# A nanobody on the loop and helix of an ExbD/TolR protein

A threonine sits at the center of this site, offering both a hydroxyl and a methyl group. It belongs to a loop that runs from a trio of acidic residues, through a pair of glycines, into a helix of small side chains. The target is the TonB-dependent biopolymer transport protein ExbD/TolR from Alphaproteobacteria, possibly just one domain of it.

Target sequence: MFLTVKADHSLALGEDDVTMGGLASALAVATKGNRDERIFLRADKTVEYGALMGVMDRLRAAGYLRIALVNLQGEAEGSAAPAPDAPP

Starting nanobody: QVQLVESGGGSVQAGGSLRLSCAASGVTDSVNIMGWFRQAPGKQREFVAAITRRDGSTYYADSVKGRFTITRDNAKNTMYLQMDSLKPEDTAVYYCNAQEFSRRRPGADYWGQGTQVTVSS

In silico complex, binder last:
Amino acid sequence: MFLTVKADHSLALGEDDVTMGGLASALAVATKGNRDERIFLRADKTVEYGALMGVMDRLRAAGYLRIALVNLQGEAEGSAAPAPDAPP
Amino acid sequence: QVQLVESGGGSVQAGGSLRLSCAASGVTDSVNIMGWFRQAPGKQREFVAAITRRDGSTYYADSVKGRFTITRDNAKNTMYLQMDSLKPEDTAVYYCNAQEFSRRRPGADYWGQGTQVTVSS
């Protein structure tokens, strides 16, 4: 199951936009009540690490402990330098 | 606009039962999930139960499985939470919740004002 933090910090669970406040119930529905399902947490490259940690804390509080972080280039050895894309 | 009104809260001794109701108005086809959350004094709000609008599938927090049952009466736009075998740890304000999910715009959620449930030993 994929949970995506978009560039504007809104959340998508699979293809559906969800709110932070409703995340626990959305996860229960999406995983069909399977709390052992692995959650793949990914984010737009512009999202700060602290924002991802906040989402992860919400996942743990909802009882989803099998979390895999995807696209966290700063934690991986040998990460390529990010290309700056746009002015502010 | 979606409006949610909880009722049925009250005081009960441990081992007792209560049934909460959530009357919903303004609910559109974009509301996908309804459910219950609760907040005990000094704690964060926690998920209790959810029910899907389309197929009526139900989901529960581990702390309430086997004791609480969520149901929905589509004709009345009313959701219920039957709470059996109540424990003092179930004491909290219980909130009704409705959620809209969308591929075209940010999702939205709606909350009731809450109803107090007190379970004394």

All structures and binding effects here are computed, not measured, and may be mistaken. Each mutant is compared with the parent, the best design up to that point. Mutations are always in the nanobody, and numbering is sequential along each chain.

## CDR3 along the target's loop

Gln99Thr shortens a CDR3 residue that lies against target Gly22 and hydrogen-bonds to Ser25. The mutation is predicted to boost binding and is kept. Thr99 touches both residues without that bond, while nanobody Arg103 gains a backbone hydrogen bond to target Asp16. Other contacts disappear, so the benefit may come from CDR3 settling differently.

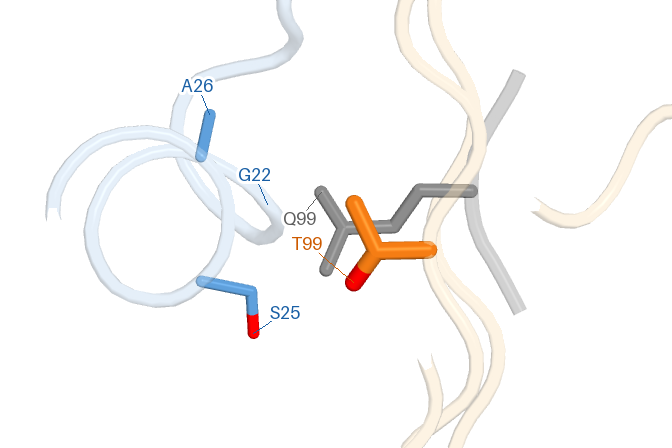
Gln99Thr beside target Gly22, Ser25 and Ala26, with the old side chain gray, the new one orange and the target blue. Here and below, any dashes link polar atoms that lie close in one sampled model; a bond that most other predictions lack is treated as absent in the text.

In Arg103Ser/Gly107Ala, the arginine starts out salt-bridged to target Glu15, and the glycine only grazes Asp17, Val18 and Thr19. The pair is expected to help and carries forward. Ser103 loses the salt bridge but retains the backbone bond to Asp16, and Ala107 rests on Asp17 and Val18. The added methyl may fill space and stiffen CDR3, though the two effects cannot be separated.

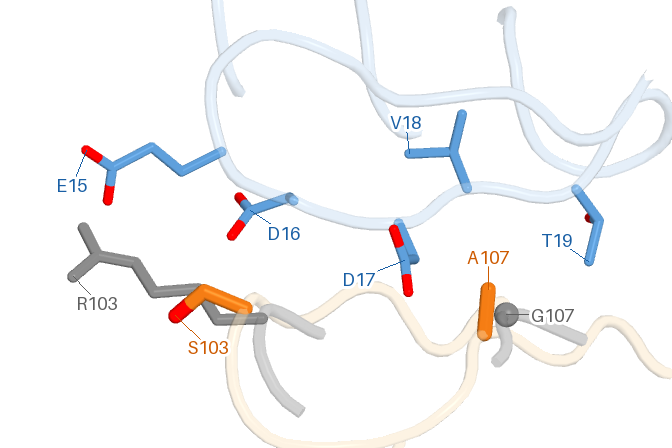
Arg103Ser/Gly107Ala along the target loop from Glu15 to Thr19.

Thr99Glu/Phe101Ile replaces a threonine touching target Gly22 and a ring lying across Val18, Ala26 and Val29. This mutant is predicted to strengthen binding and becomes the parent. Glu99 reaches Thr19 with a hydrogen bond, while Ile101 keeps Val18 and Ala26 and trades Val29 for Asp16. A carboxylate suits a hydroxyl and a branched hydrocarbon suits valine, so either could contribute.

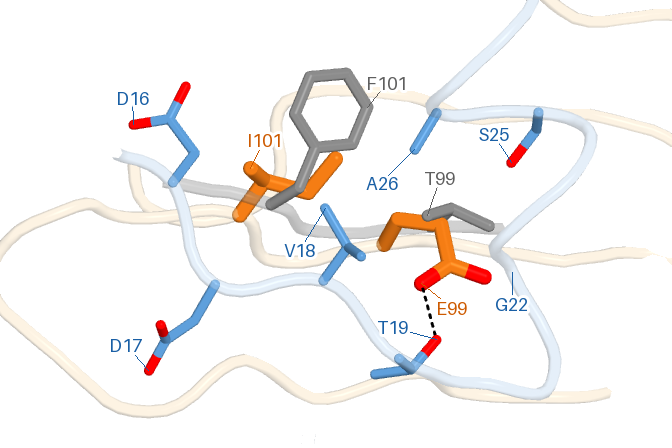
Thr99Glu/Phe101Ile near target Asp16, Val18, Thr19, Gly22 and Ala26.

## Around Thr19

Asp109Glu lengthens a side chain that touches target Thr19 and hydrogen-bonds to it. The change is predicted to be helpful and stays. Glu109 gives up the bond but still leans on Thr19, and Glu99 now nestles against that threonine too. The longer chain perhaps leaves Glu99 a better approach.

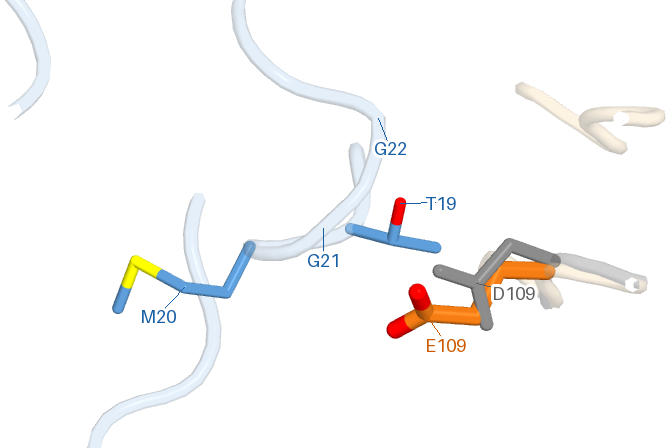
Asp109Glu beside target Thr19, Met20, Gly21 and Gly22.

Glu99Gln/Glu109Asp restores the starting residues at both positions flanking target Thr19, where Glu99 supplies the hydrogen bond. The reversal is predicted to diminish binding, so the glutamates remain. Gln99 turns to target Ser25, Asp109 bonds to Thr19 and the Gly22 backbone, and nanobody Ile33 loses touch with Ser25. Extra hydrogen bonds apparently do not compensate for the glutamates' fit.

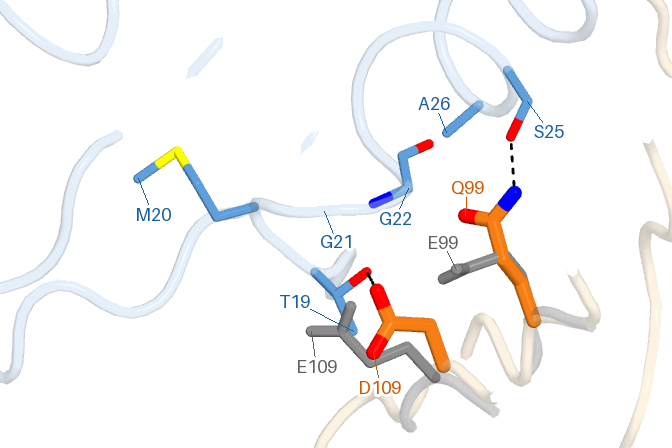
Glu99Gln/Glu109Asp with target Thr19, Gly22 and Ser25.

Glu99Thr alone removes the side chain that bonds to target Thr19 and lies on Gly22. It is expected to hurt badly and is dropped. Thr99 hardly reaches Gly22 or Ser25, and Glu109's new bonds to Thr19 and the Gly21 backbone do not make up the difference. Threonine outranked glutamine earlier, but in this setting glutamate's reach and charge seem to matter much more.

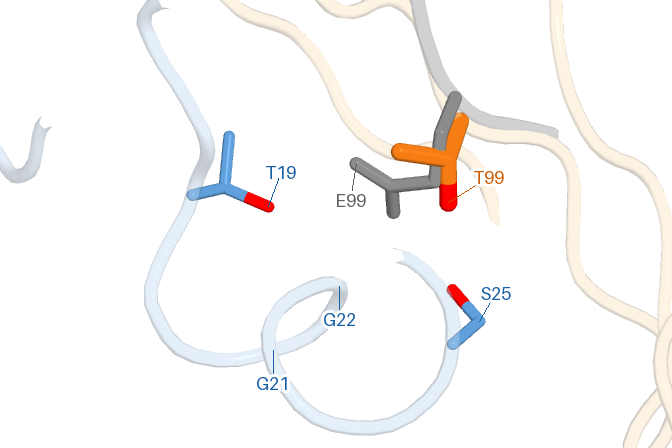
Glu99Thr near target Thr19, Gly21, Gly22 and Ser25.

## Beside Asp16

Ser103Pro alters a residue whose backbone hydrogen-bonds to target Asp16. Proline is predicted to weaken binding, and serine stays. Pro103 makes no lasting contact, and nanobody Ile101 slips off target Ala26. Proline lacks an amide hydrogen and restricts the backbone, so it probably distorts this stretch of CDR3.

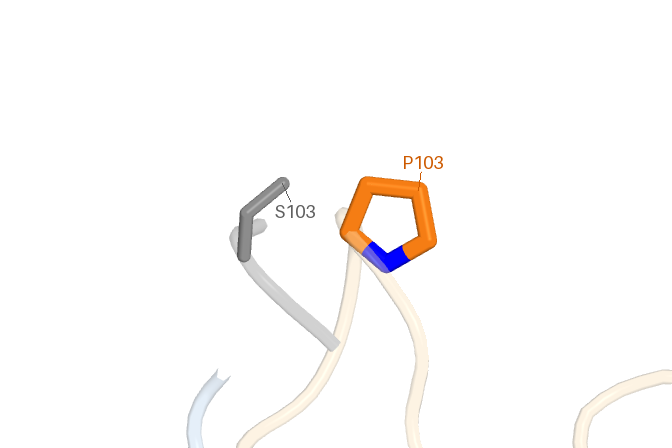
Ser103Pro, with the old binder overlaid on the new pose and no target residue close enough to draw.

## CDR1 and CDR2 on the helix

Ser30Arg/Ile33Leu/Thr52Val changes a CDR1 serine with no regular target contact, a CDR1 isoleucine on Ser25 and Val29, and a CDR2 threonine on Val29. Together they are predicted to boost binding, giving a new parent. Arg30 stays clear of the target, and Leu33 and Val52 keep the same partners. Swapping a hydroxyl for a methyl plausibly suits the greasy Val29, but no single mutation can take the credit. Nanobody Ser103 also loses its backbone bond to Asp16, which therefore looks dispensable.

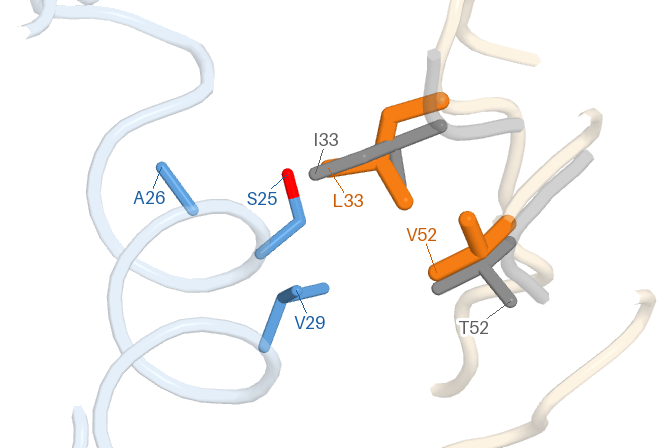
Ile33Leu and Thr52Val against target Ser25, Ala26 and Val29.

## Along Asp17 and Thr19

Ser102Thr/Arg105Gly/Pro106Ile reworks CDR3 where Ser102 pairs backbone to backbone with target Asp17, which Arg105 and Pro106 merely brush. The set is predicted to be very harmful and is discarded. No reliable bound arrangement emerges. Branching at 102, a flexible glycine or the loss of proline could each upset the loop shape behind that pairing.

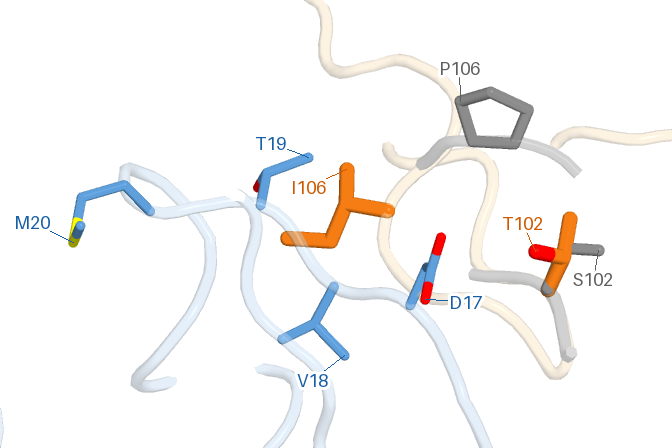
Ser102Thr and Pro106Ile near target Asp17 to Met20, overlaid on the parent's pose.

Glu109Tyr puts an aromatic ring where glutamate leans on target Thr19. It is predicted to weaken binding sharply, and the parent stands. The model cannot place this mutant with confidence. Both acids are accommodated here, so the ring may be too bulky, or the charge may be missed.

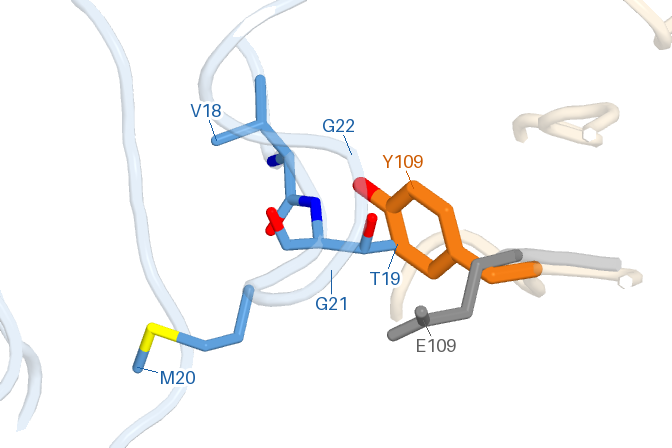
Glu109Tyr near target Val18 to Gly22, overlaid on the parent's pose.

## The helix and the tip of CDR3

Tyr59Leu/Ser103Thr exchanges a CDR2 ring spanning target Ala28, Val29, Lys32 and Gly33, plus a serine that now only skims Glu15 and Asp16. The pair is expected to hurt severely and is set aside. Its position on the target becomes uncertain. Losing the tyrosine's broad surface is the likelier cause, though Thr103 may share the blame.

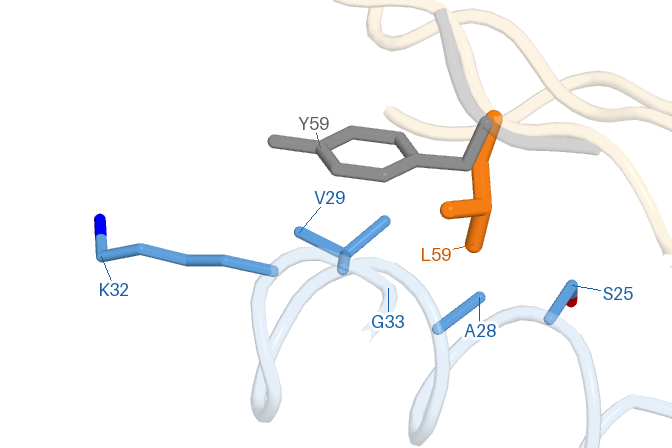
Tyr59Leu near target Ala28, Val29, Lys32 and Gly33, overlaid on the parent's pose.

Ala50Thr enlarges a CDR2 residue just within reach of target Ser25. It is predicted to be harmless, with no clear gain, so alanine stays. Thr50 does settle against Ser25, suggesting spare room that is worth little to fill.

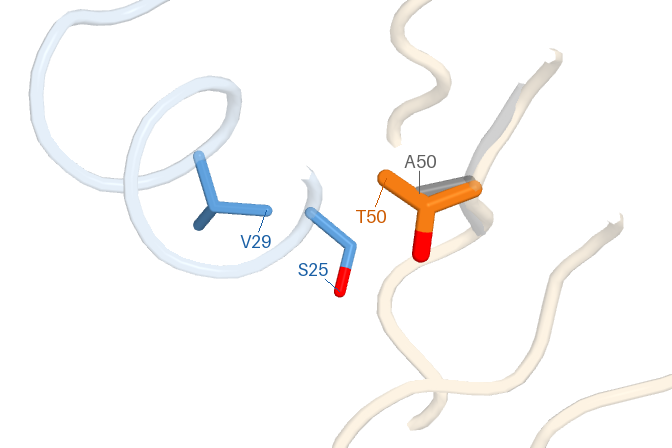
Ala50Thr beside target Ser25 and Val29.

Arg105Asn/Ala108Arg involves CDR3 residues in glancing contact with target Asp17 and Thr19, respectively. Predicted binding is essentially unchanged, and the parent is retained. The replacements are equally peripheral, which probably explains why moving the positive charge matters so little.

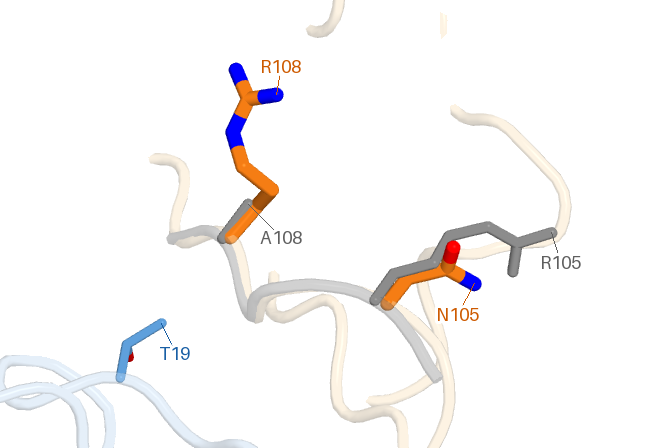
Arg105Asn/Ala108Arg with target Thr19.

Tyr59Pro/Ser102Ile removes the ring covering target Ala28, Val29, Lys32 and Gly33 and changes the residue paired with Asp17's backbone. This mutant is predicted to diminish binding greatly and is not adopted. It yields no trustworthy complex. Proline could disrupt the CDR2 strand, and isoleucine, branched like the earlier Thr102, could crowd CDR3.

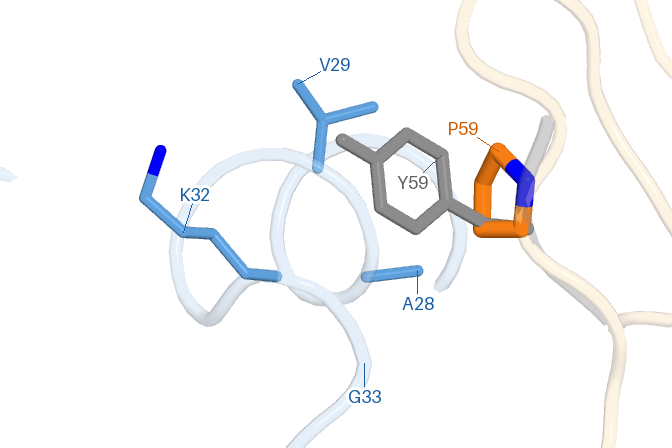
Tyr59Pro near target Ala28, Val29, Lys32 and Gly33, overlaid on the parent's pose.

Ser103Arg returns arginine to a spot where serine scarcely meets target Glu15 and Asp16. The swap is predicted to be neutral, and serine is kept. Arg103 forms salt bridges with both acids, but such exposed pairs may only just repay the cost of shedding water and immobilizing a long side chain.

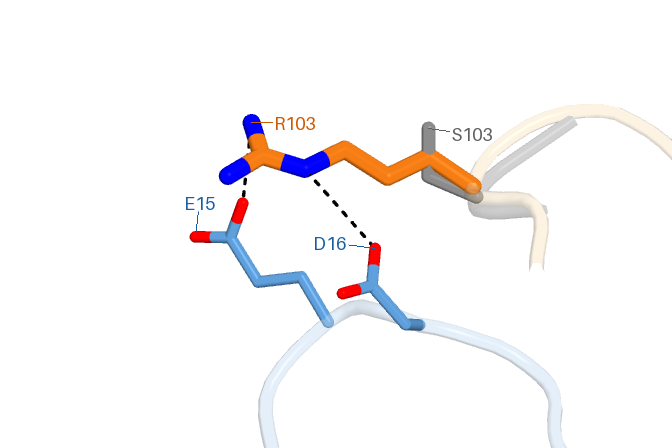
Ser103Arg beside target Glu15 and Asp16.

Tyr59Ser/Asn97Ile/Pro106Ile takes the ring off the end of the target's helix and replaces CDR3 residues that lightly touch Ser25 and Asp17. The combination is predicted to be strongly harmful and is rejected. No dependable binding mode appears. Serine cannot cover the tyrosine's footprint, but Pro106Ile also featured in an earlier large loss, so the cause remains open.

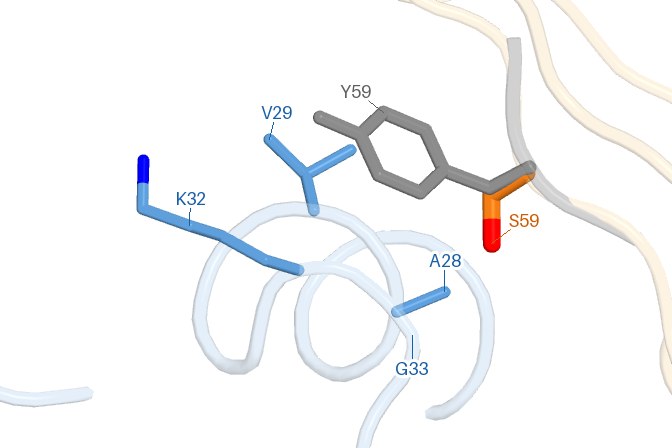
Tyr59Ser near target Ala28, Val29, Lys32 and Gly33, overlaid on the parent's pose.

## What this surface asks for

The best design carries Ser30Arg/Ile33Leu/Thr52Val/Gln99Glu/Phe101Ile/Arg103Ser/Gly107Ala/Asp109Glu. It is predicted to bind far better than the starting nanobody, and its interface is modelled with confidence.

Final nanobody: QVQLVESGGGSVQAGGSLRLSCAASGVTDRVNLMGWFRQAPGKQREFVAAIVRRDGSTYYADSVKGRFTITRDNAKNTMYLQMDSLKPEDTAVYYCNAEEISSRRPAAEYWGQGTQVTVSS

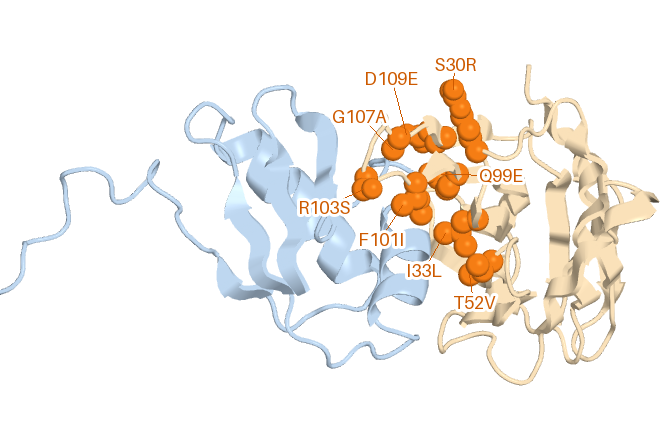
The final complex, with the target pale blue, the nanobody pale orange and side chains that differ from the start as orange spheres.

On the target's loop, the predictions favor glutamates at nanobody positions 99 and 109, the first hydrogen-bonded to Thr19 and the second resting against it. These are the best-isolated preferences. Ile101 and Ala107 supply compact nonpolar contacts with target Val18, and Ser102 pairs with the Asp17 backbone.

On the helix, they favor hydrophobic cover: Leu33 and Val52 on target Val29, and Tyr59 reaching from Ala28 to Gly33. The framework completes the interface, with Phe37 and Phe47 near the start of the helix, Trp111 on target Gly21 and the Tyr60 backbone bonded to target Arg35.

The predictions argue against threonine at 99 in the mature interface, tyrosine at 109 and proline at 103. Every mutant replacing Tyr59, Ser102 or Pro106 also fares much worse, although always alongside other mutations. Salt bridges to target Glu15 and Asp16 look inviting but bring no predicted gain.